# Interface edits in a minibinder against a Paenibacillus YD repeat-containing protein

The starting design is a 78-residue helical minibinder, modelled with its third and fourth helices against a YD repeat-containing protein from Paenibacillus. All structures and outcomes described here are computed predictions, and none has been checked by experiment.

Target sequence, possibly one domain of the protein: MKEINDQDLERYLNAATKQARAKAKAAGTSVVYEENGKMVREFADGRKTQVIYDEHGHRTEVEYAGN

Starting binder sequence: MSLRDYGREFYDAMRSPEELDRLLASIGVEDADERASFAEEFRALYTLARADGLSESDIIRLLAAMIKRQLGPFLARQ

Folding the sequences together gives this model.
Amino acid sequence: MKEINDQDLERYLNAATKQARAKAKAAGTSVVYEENGKMVREFADGRKTQVIYDEHGHRTEVEYAGN
Amino acid sequence: MSLRDYGREFYDAMRSPEELDRLLASIGVEDADERASFAEEFRALYTLARADGLSESDIIRLLAAMIKRQLGPFLARQ
Repeated sequence: MKEINDQDLERYLNAATKQARAKAKAAGTSVVYEENGKMVREFADGRKTQVIYDEHGHRTEVEYAGN
Repeated sequence: MSLRDYGREFYDAMRSPEELDRLLASIGVEDADERASFAEEFRALYTLARADGLSESDIIRLLAAMIKRQLGPFLARQ
């Protein structure tokens, strides 16, 4: 059994993310991902918030327009 | 705890959705919808790798890489 290389690794990661996001969109649920160094939550209607954990672990969400 | 150690824990947590959810909560993912989003990615990765017949060690390696990609900010706060 051969070991996967770095290209295969990236391919699996990207395929998994694509599949999970497609499933969430079909189910009407939100997804969380990184965009421009920020943690972003995207809702089924296309609205986005930035998820922020401060240095004390407190979570907040703010409106996010994207770049 | 190393990324490989986390990869093993995620691999074992694939036994049930409840175990994976608890693991994500223990890492600091506070929101249930966030945990569900991350869990879907890990489950999809596991399923794709299993369908292609990848070894346990390769699957753990993939999970560790996904942990680094998606959960890095949470791990930095540990």

Binder residues Leu45, Leu48, Leu62, Ala65 and Met66 cover a hydrophobic helical face that includes target Leu9, Tyr12, Leu13 and Ala16. On one side, the beginning of helix 3 meets target strand residues Val32, Tyr53 and Arg59. On the other, the turn into helix 4 lies along the target's N-terminal segment. Each trial modifies the incumbent, the best design so far.

## The flanks of the interface

Trial 1 puts serine in place of Asp58 in binder helix 4. Against the incumbent, this variant is predicted to tie on affinity. Serine keeps the contact with target Ile4 and adds hydrogen bonds to that residue's backbone and to target Glu3, while the adjacent binder loop engages target Lys2. These additions bring no evident advantage, and Asp58 stays.

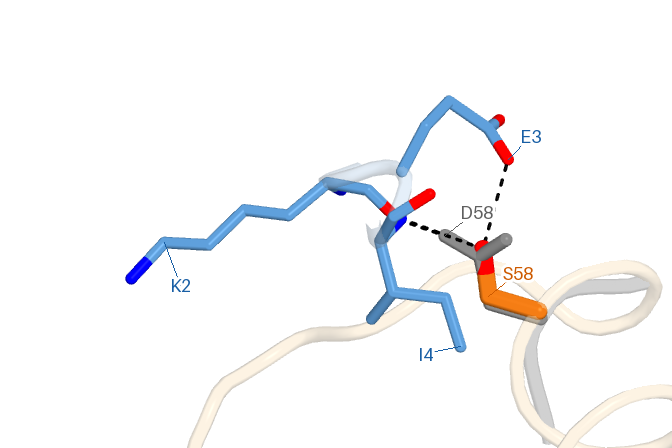
Serine (orange) in place of binder Asp58 (gray), with target Lys2, Glu3 and Ile4 in blue. Dashes in these pictures mark polar contacts in a single prediction; some don't hold up in repeat predictions, and the text doesn't count them.

Trial 2 introduces aspartate in place of Glu34 in binder helix 3. The variant's predicted affinity rises above the incumbent's. Aspartate preserves the hydrogen bond to target Tyr53 and the salt bridge to target Arg59, but rests against the tyrosine instead of target Val32. The shorter side chain may hold the same polar partners at a lower cost in flexibility. Asp34 is carried forward.

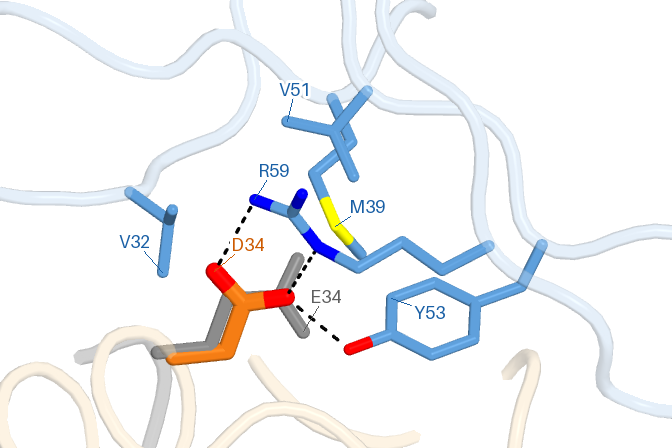
Aspartate in place of binder Glu34, with target Val32, Met39, Tyr53 and Arg59.

Trial 3 combines methionine in place of Ser37 with glutamine in place of Glu40, both in binder helix 3. The expected effect on affinity is strongly detrimental. Both new side chains touch target Ala20, but the serine's hydrogen bond to the backbone of target Val32 disappears, as does the glutamate's salt bridge to target Lys23. Either loss could matter, and the trial cannot separate them. Neither edit is kept.

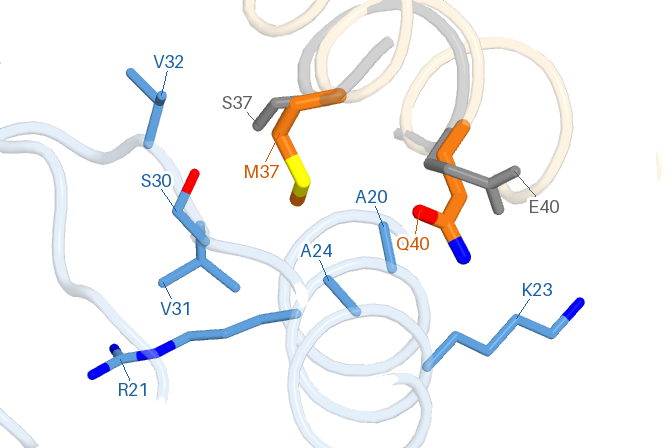
Methionine and glutamine in place of binder Ser37 and Glu40, with target Ala20, Lys23, Val31 and Val32.

Trial 4 tests glutamine in place of Glu30, in the binder loop before helix 3. It ties with the incumbent on computed affinity. Glutamate contacts target Tyr53, His58 and Arg59, whereas glutamine hydrogen-bonds to the backbone of target Gly57. The loop seems able to exchange partners at little cost, and Glu30 remains.

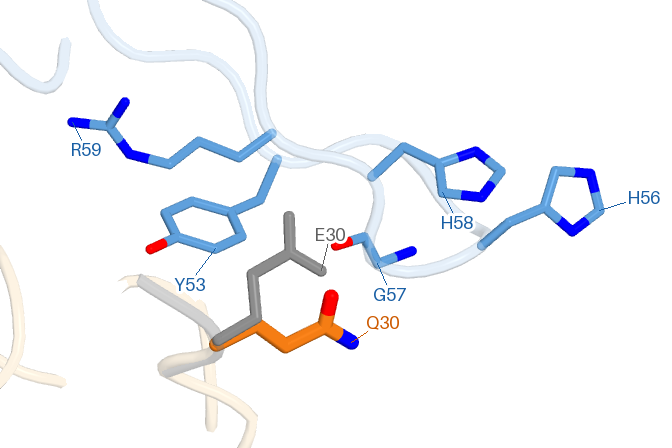
Glutamine in place of binder Glu30, with target Tyr53, Gly57, His58 and Arg59.

Trial 5 pairs asparagine in place of Asp58 with lysine in place of Arg77, at opposite ends of binder helix 4. Modelled affinity stays level with the incumbent's. Asparagine adds hydrogen bonds to the backbone of target Lys2 and Ile4, and position 77 trades contact with target Glu55 for a bond to the backbone of target Tyr53. Such bonds may merely replace bonds to water. Both edits are dropped.

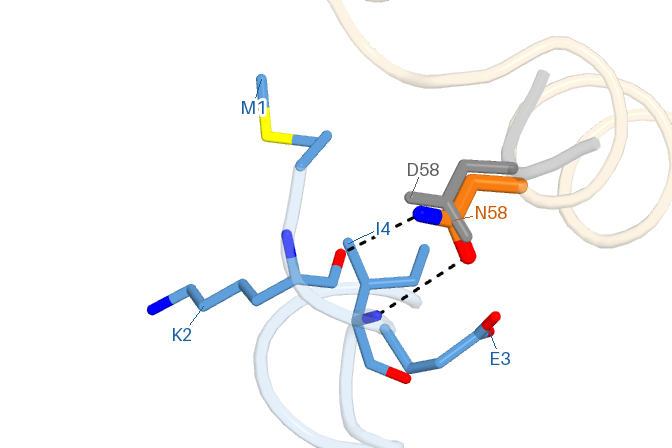
Asparagine in place of binder Asp58, with target Met1, Lys2, Glu3 and Ile4.

Trial 6 puts isoleucine in place of Phe38 in binder helix 3. The predicted effect on affinity is detrimental. Both residues lie against target Val32, so the contacts do not explain the decline. A smaller, beta-branched side chain may fill the space less well and suit a helix less. Phe38 is retained.

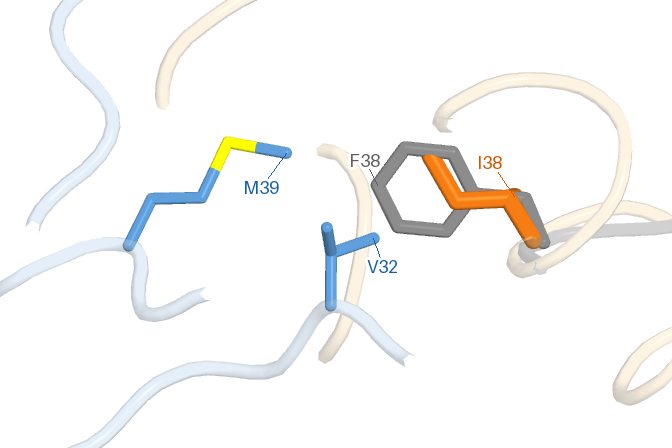
Isoleucine in place of binder Phe38, with target Val32 and Met39.

## The middle of helix 3 and the turn into helix 4

Trial 7 introduces glutamine in place of Glu41 in binder helix 3 and phenylalanine in place of Leu54 in the following loop. Against the incumbent, the variant wins on predicted affinity. Glutamine keeps the hydrogen bond to target Thr17 and adds one to the backbone of target Val32, plausibly because an amide can donate where a carboxylate cannot. Phenylalanine retains leucine's contacts with target Ile4 and Tyr12 and extends over target Lys2 and Glu3. Neither edit can be credited alone, and both are carried forward.

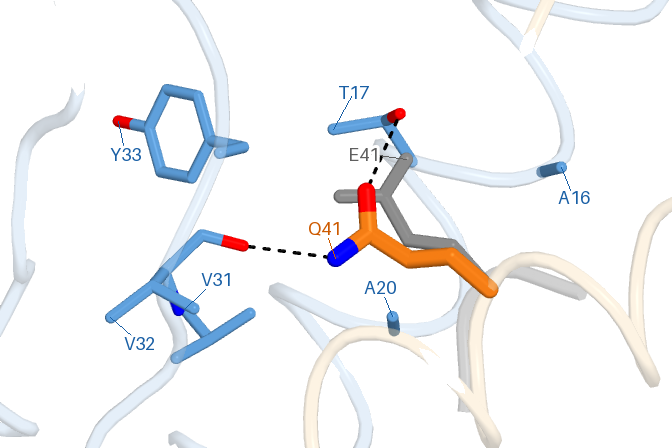
Glutamine in place of binder Glu41, with target Thr17, Ala20 and Val32.

Trial 8 tests tyrosine in place of the binder's new Phe54. Affinity is expected to stay level with the incumbent's. Either ring covers target Lys2, Glu3, Ile4 and Tyr12, and the added hydroxyl finds no hydrogen-bond partner on the target. Phe54 stays.

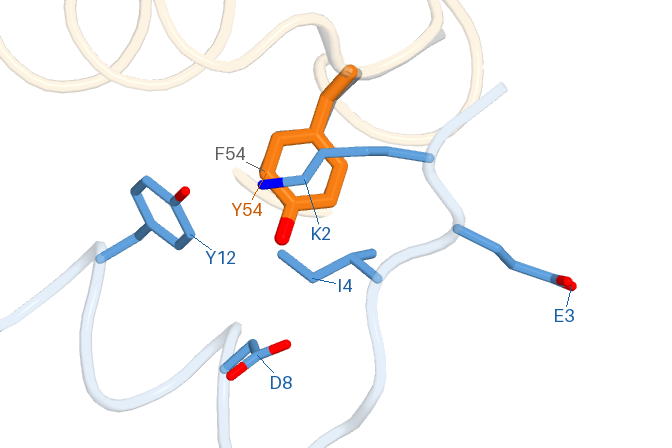
Tyrosine in place of binder Phe54, with target Lys2, Glu3, Ile4 and Tyr12.

Trial 9 puts histidine in place of Arg61 in binder helix 4. No effect on affinity is expected. Histidine still touches target Ile4 and gains target Leu9, but lacks arginine's hydrogen bond to the target's Ile4 backbone. The changes may offset each other, and Arg61 remains.

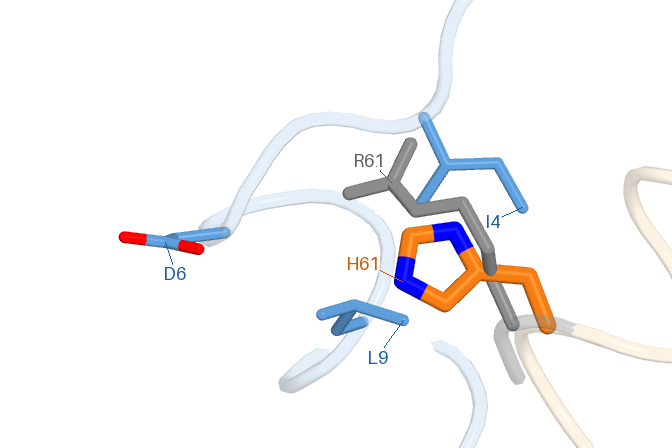
Histidine in place of binder Arg61, with target Ile4, Asp6 and Leu9.

Trial 10 introduces lysine in place of Ala44 in binder helix 3. The variant ties with the incumbent on modelled affinity. Alanine touches only target Ala16, while lysine also reaches target Gln19 and Ala20 without forming a salt bridge. The extra contact may only just repay the cost of ordering a long side chain. Ala44 is kept.

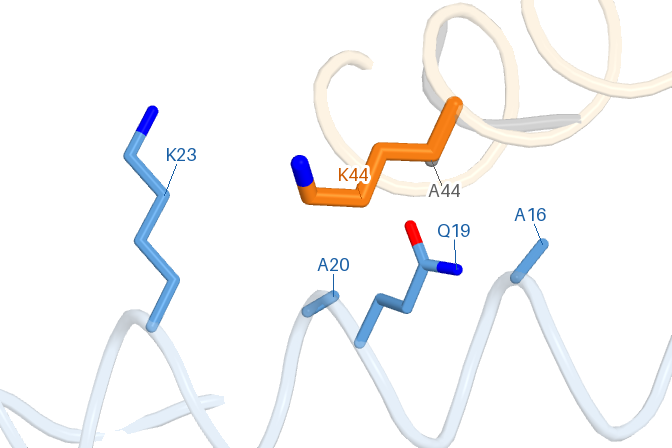
Lysine in place of binder Ala44, with target Ala16, Gln19, Ala20 and Lys23.

Trial 11 tests tyrosine in place of Leu45 in binder helix 3. Predicted affinity sinks far below the incumbent's. Tyrosine meets the same target residues, Tyr12, Leu13 and Ala16, but its surroundings shift. Although some contacts appear, binder Gln41 loses its hydrogen bond to target Thr17, and binder Leu48 leaves target Ala15. The bulky, polar-tipped ring probably disturbs a close hydrophobic fit between the helices. Leu45 stays.

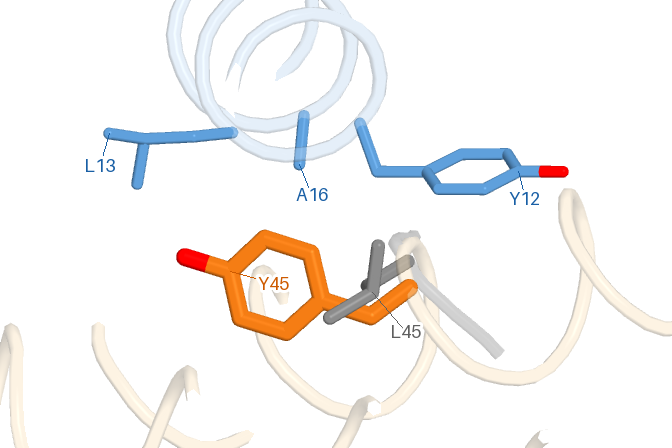
Tyrosine in place of binder Leu45, with target Tyr12, Leu13 and Ala16.

## Polar contacts at the edges

Trial 12 puts asparagine in place of Asp31, in the binder loop before helix 3. No change in affinity is predicted. Contact with target Arg59 persists, while the hydrogen bond from this residue's backbone to target Tyr53 is lost. Neither that bond nor the charge appears essential, and the edit is set aside.

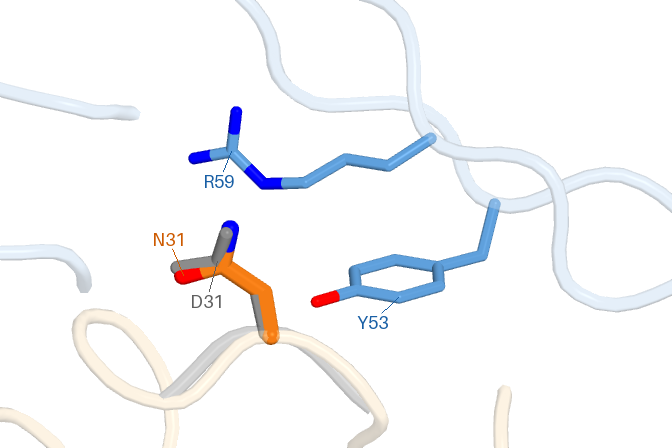
Asparagine in place of binder Asp31, with target Tyr53 and Arg59.

Trial 13 returns to serine in place of Asp58 in binder helix 4. Against the present incumbent, it wins on computed affinity. Serine keeps aspartate's hydrogen bond to the backbone of target Ile4 and adds one to target Glu3. Binder Ser55 and Ser57 also bond to that glutamate, and the Ser55 backbone pairs with that of target Lys2.

Replacing a negative charge with a hydroxyl plausibly lets the glutamate settle among the serines. Because the same edit ties in trial 1, the benefit seems to depend on the intervening changes, perhaps nearby Phe54 of the binder. Ser58 is carried forward.

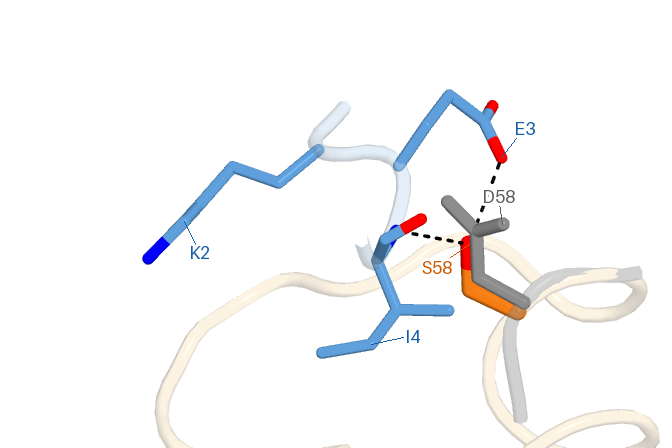
Serine in place of binder Asp58, with target Lys2, Glu3 and Ile4.

## The target's helical face and the binder's periphery

Trial 14 combines aspartate in place of Glu40 with methionine in place of Leu48, both in binder helix 3. Predicted affinity holds level with the incumbent's. Aspartate keeps the salt bridge to target Lys23 but no longer reaches target Ala20. Methionine adds target Tyr12 to leucine's partners, target Ala15 and Ala16. Both edits largely conserve the local chemistry, and neither is adopted.

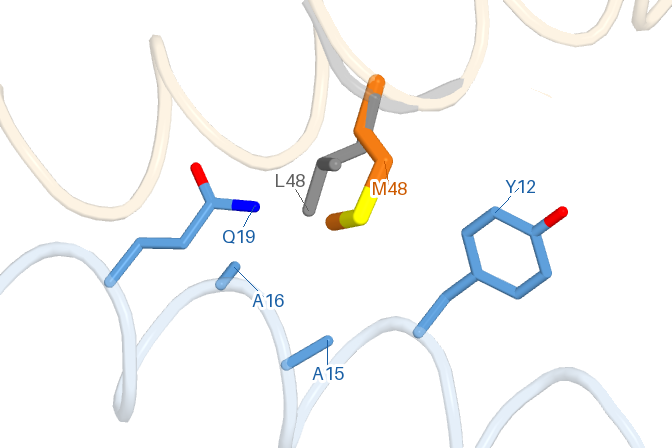
Methionine in place of binder Leu48, with target Tyr12, Ala15, Ala16 and Gln19.

Trial 15 tests tyrosine in place of binder Glu40. The expected effect on affinity is negligible. The ring lies against target Ala20 and Lys23, as glutamate does, but cannot form the salt bridge. That bridge thus looks replaceable, which hints that the edit at binder Ser37 matters more in trial 3, without proving it. Glu40 remains.

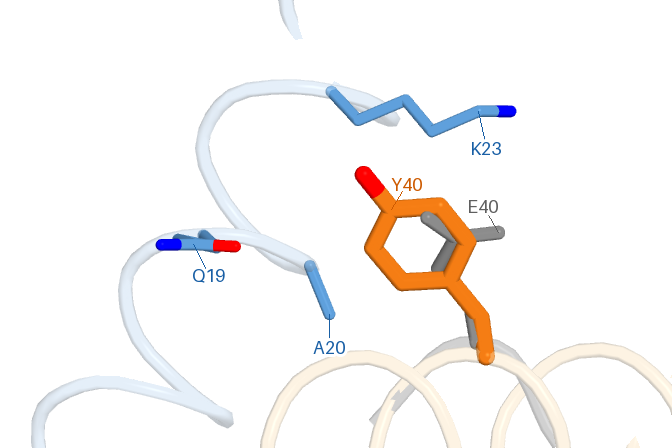
Tyrosine in place of binder Glu40, with target Gln19, Ala20 and Lys23.

Trial 16 introduces tyrosine in place of binder Leu48. This variant and the incumbent tie on predicted affinity. Tyrosine keeps target Ala15 and Ala16, reaches target Tyr12 and hydrogen-bonds to target Gln19, while binder Leu45 loses touch with target Ala16. Position 48 apparently has room for a ring but gains little from it. Leu48 stays.

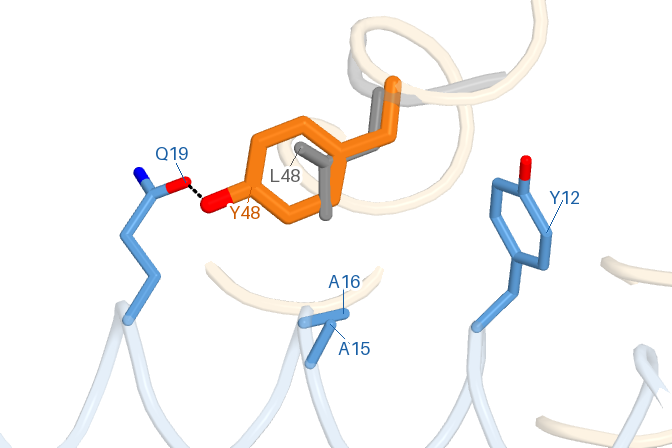
Tyrosine in place of binder Leu48, with target Tyr12, Ala15, Ala16 and Gln19.

Trial 17 pairs aspartate in place of Leu45 in binder helix 3 with leucine in place of Phe74 in helix 4. Modelled affinity falls below the incumbent's. Position 74 still contacts target Met39 and Tyr53, but position 45 gives up target Leu13 and Ala16, keeping only Tyr12. A short, charged side chain on a hydrophobic face is a plausible cause, although the second edit may contribute. Both are discarded.

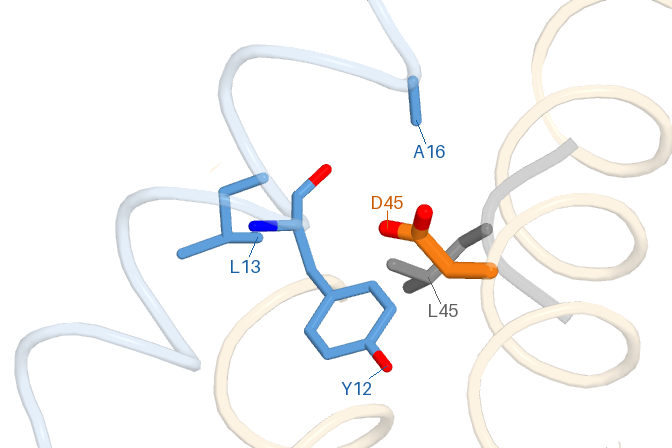
Aspartate in place of binder Leu45, with target Tyr12, Leu13 and Ala16.

Trial 18 puts alanine in place of Glu19 in binder helix 2. No effect on affinity is expected. Consistent with this, neither side chain makes lasting contact with the target. Glu19 is retained.

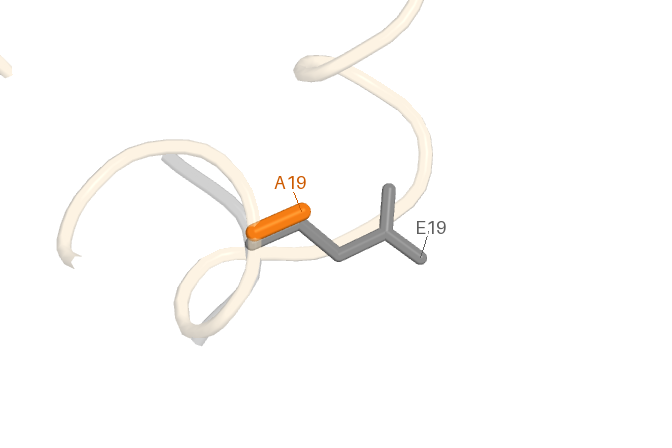
Alanine in place of binder Glu19, with no target residue near enough to be drawn.

## The whole interface

The best design comes from trial 13 and carries Asp34, Gln41, Phe54 and Ser58. Its predicted affinity is far better than the starting design's, and its interface is modelled with confidence.

Final binder sequence: MSLRDYGREFYDAMRSPEELDRLLASIGVEDADDRASFAEQFRALYTLARADGFSESSIIRLLAAMIKRQLGPFLARQ

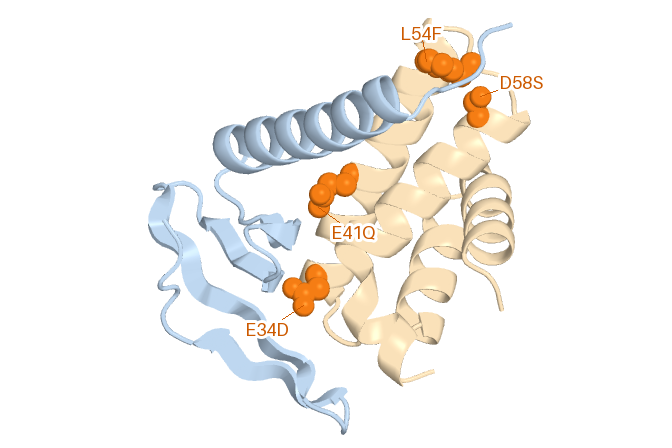
The final complex, with the target pale blue, the binder pale orange and side chains that differ from the start as orange spheres.

The predictions favor a closely fitted hydrophobic centre, with leucine at binder position 45 against target Tyr12, Leu13 and Ala16. Toward the target's strands, they prefer phenylalanine to isoleucine at binder position 38, and a short acid at 34 to engage target Tyr53 and Arg59. They also favor glutamine at binder position 41, bridging target Thr17 and the Val32 backbone, in combination with an aromatic ring at binder position 54 over the target's N-terminal segment. In that setting, serine at binder position 58 suits target Glu3.

Binder positions 30, 31, 40, 44, 48 and 61 accept some substitution without predicted gain, so added contacts alone are a poor guide. The predictions argue against tyrosine at binder position 45 and, less certainly because the edits come in pairs, against an acid there or giving up binder Ser37's hydrogen bond to the target backbone.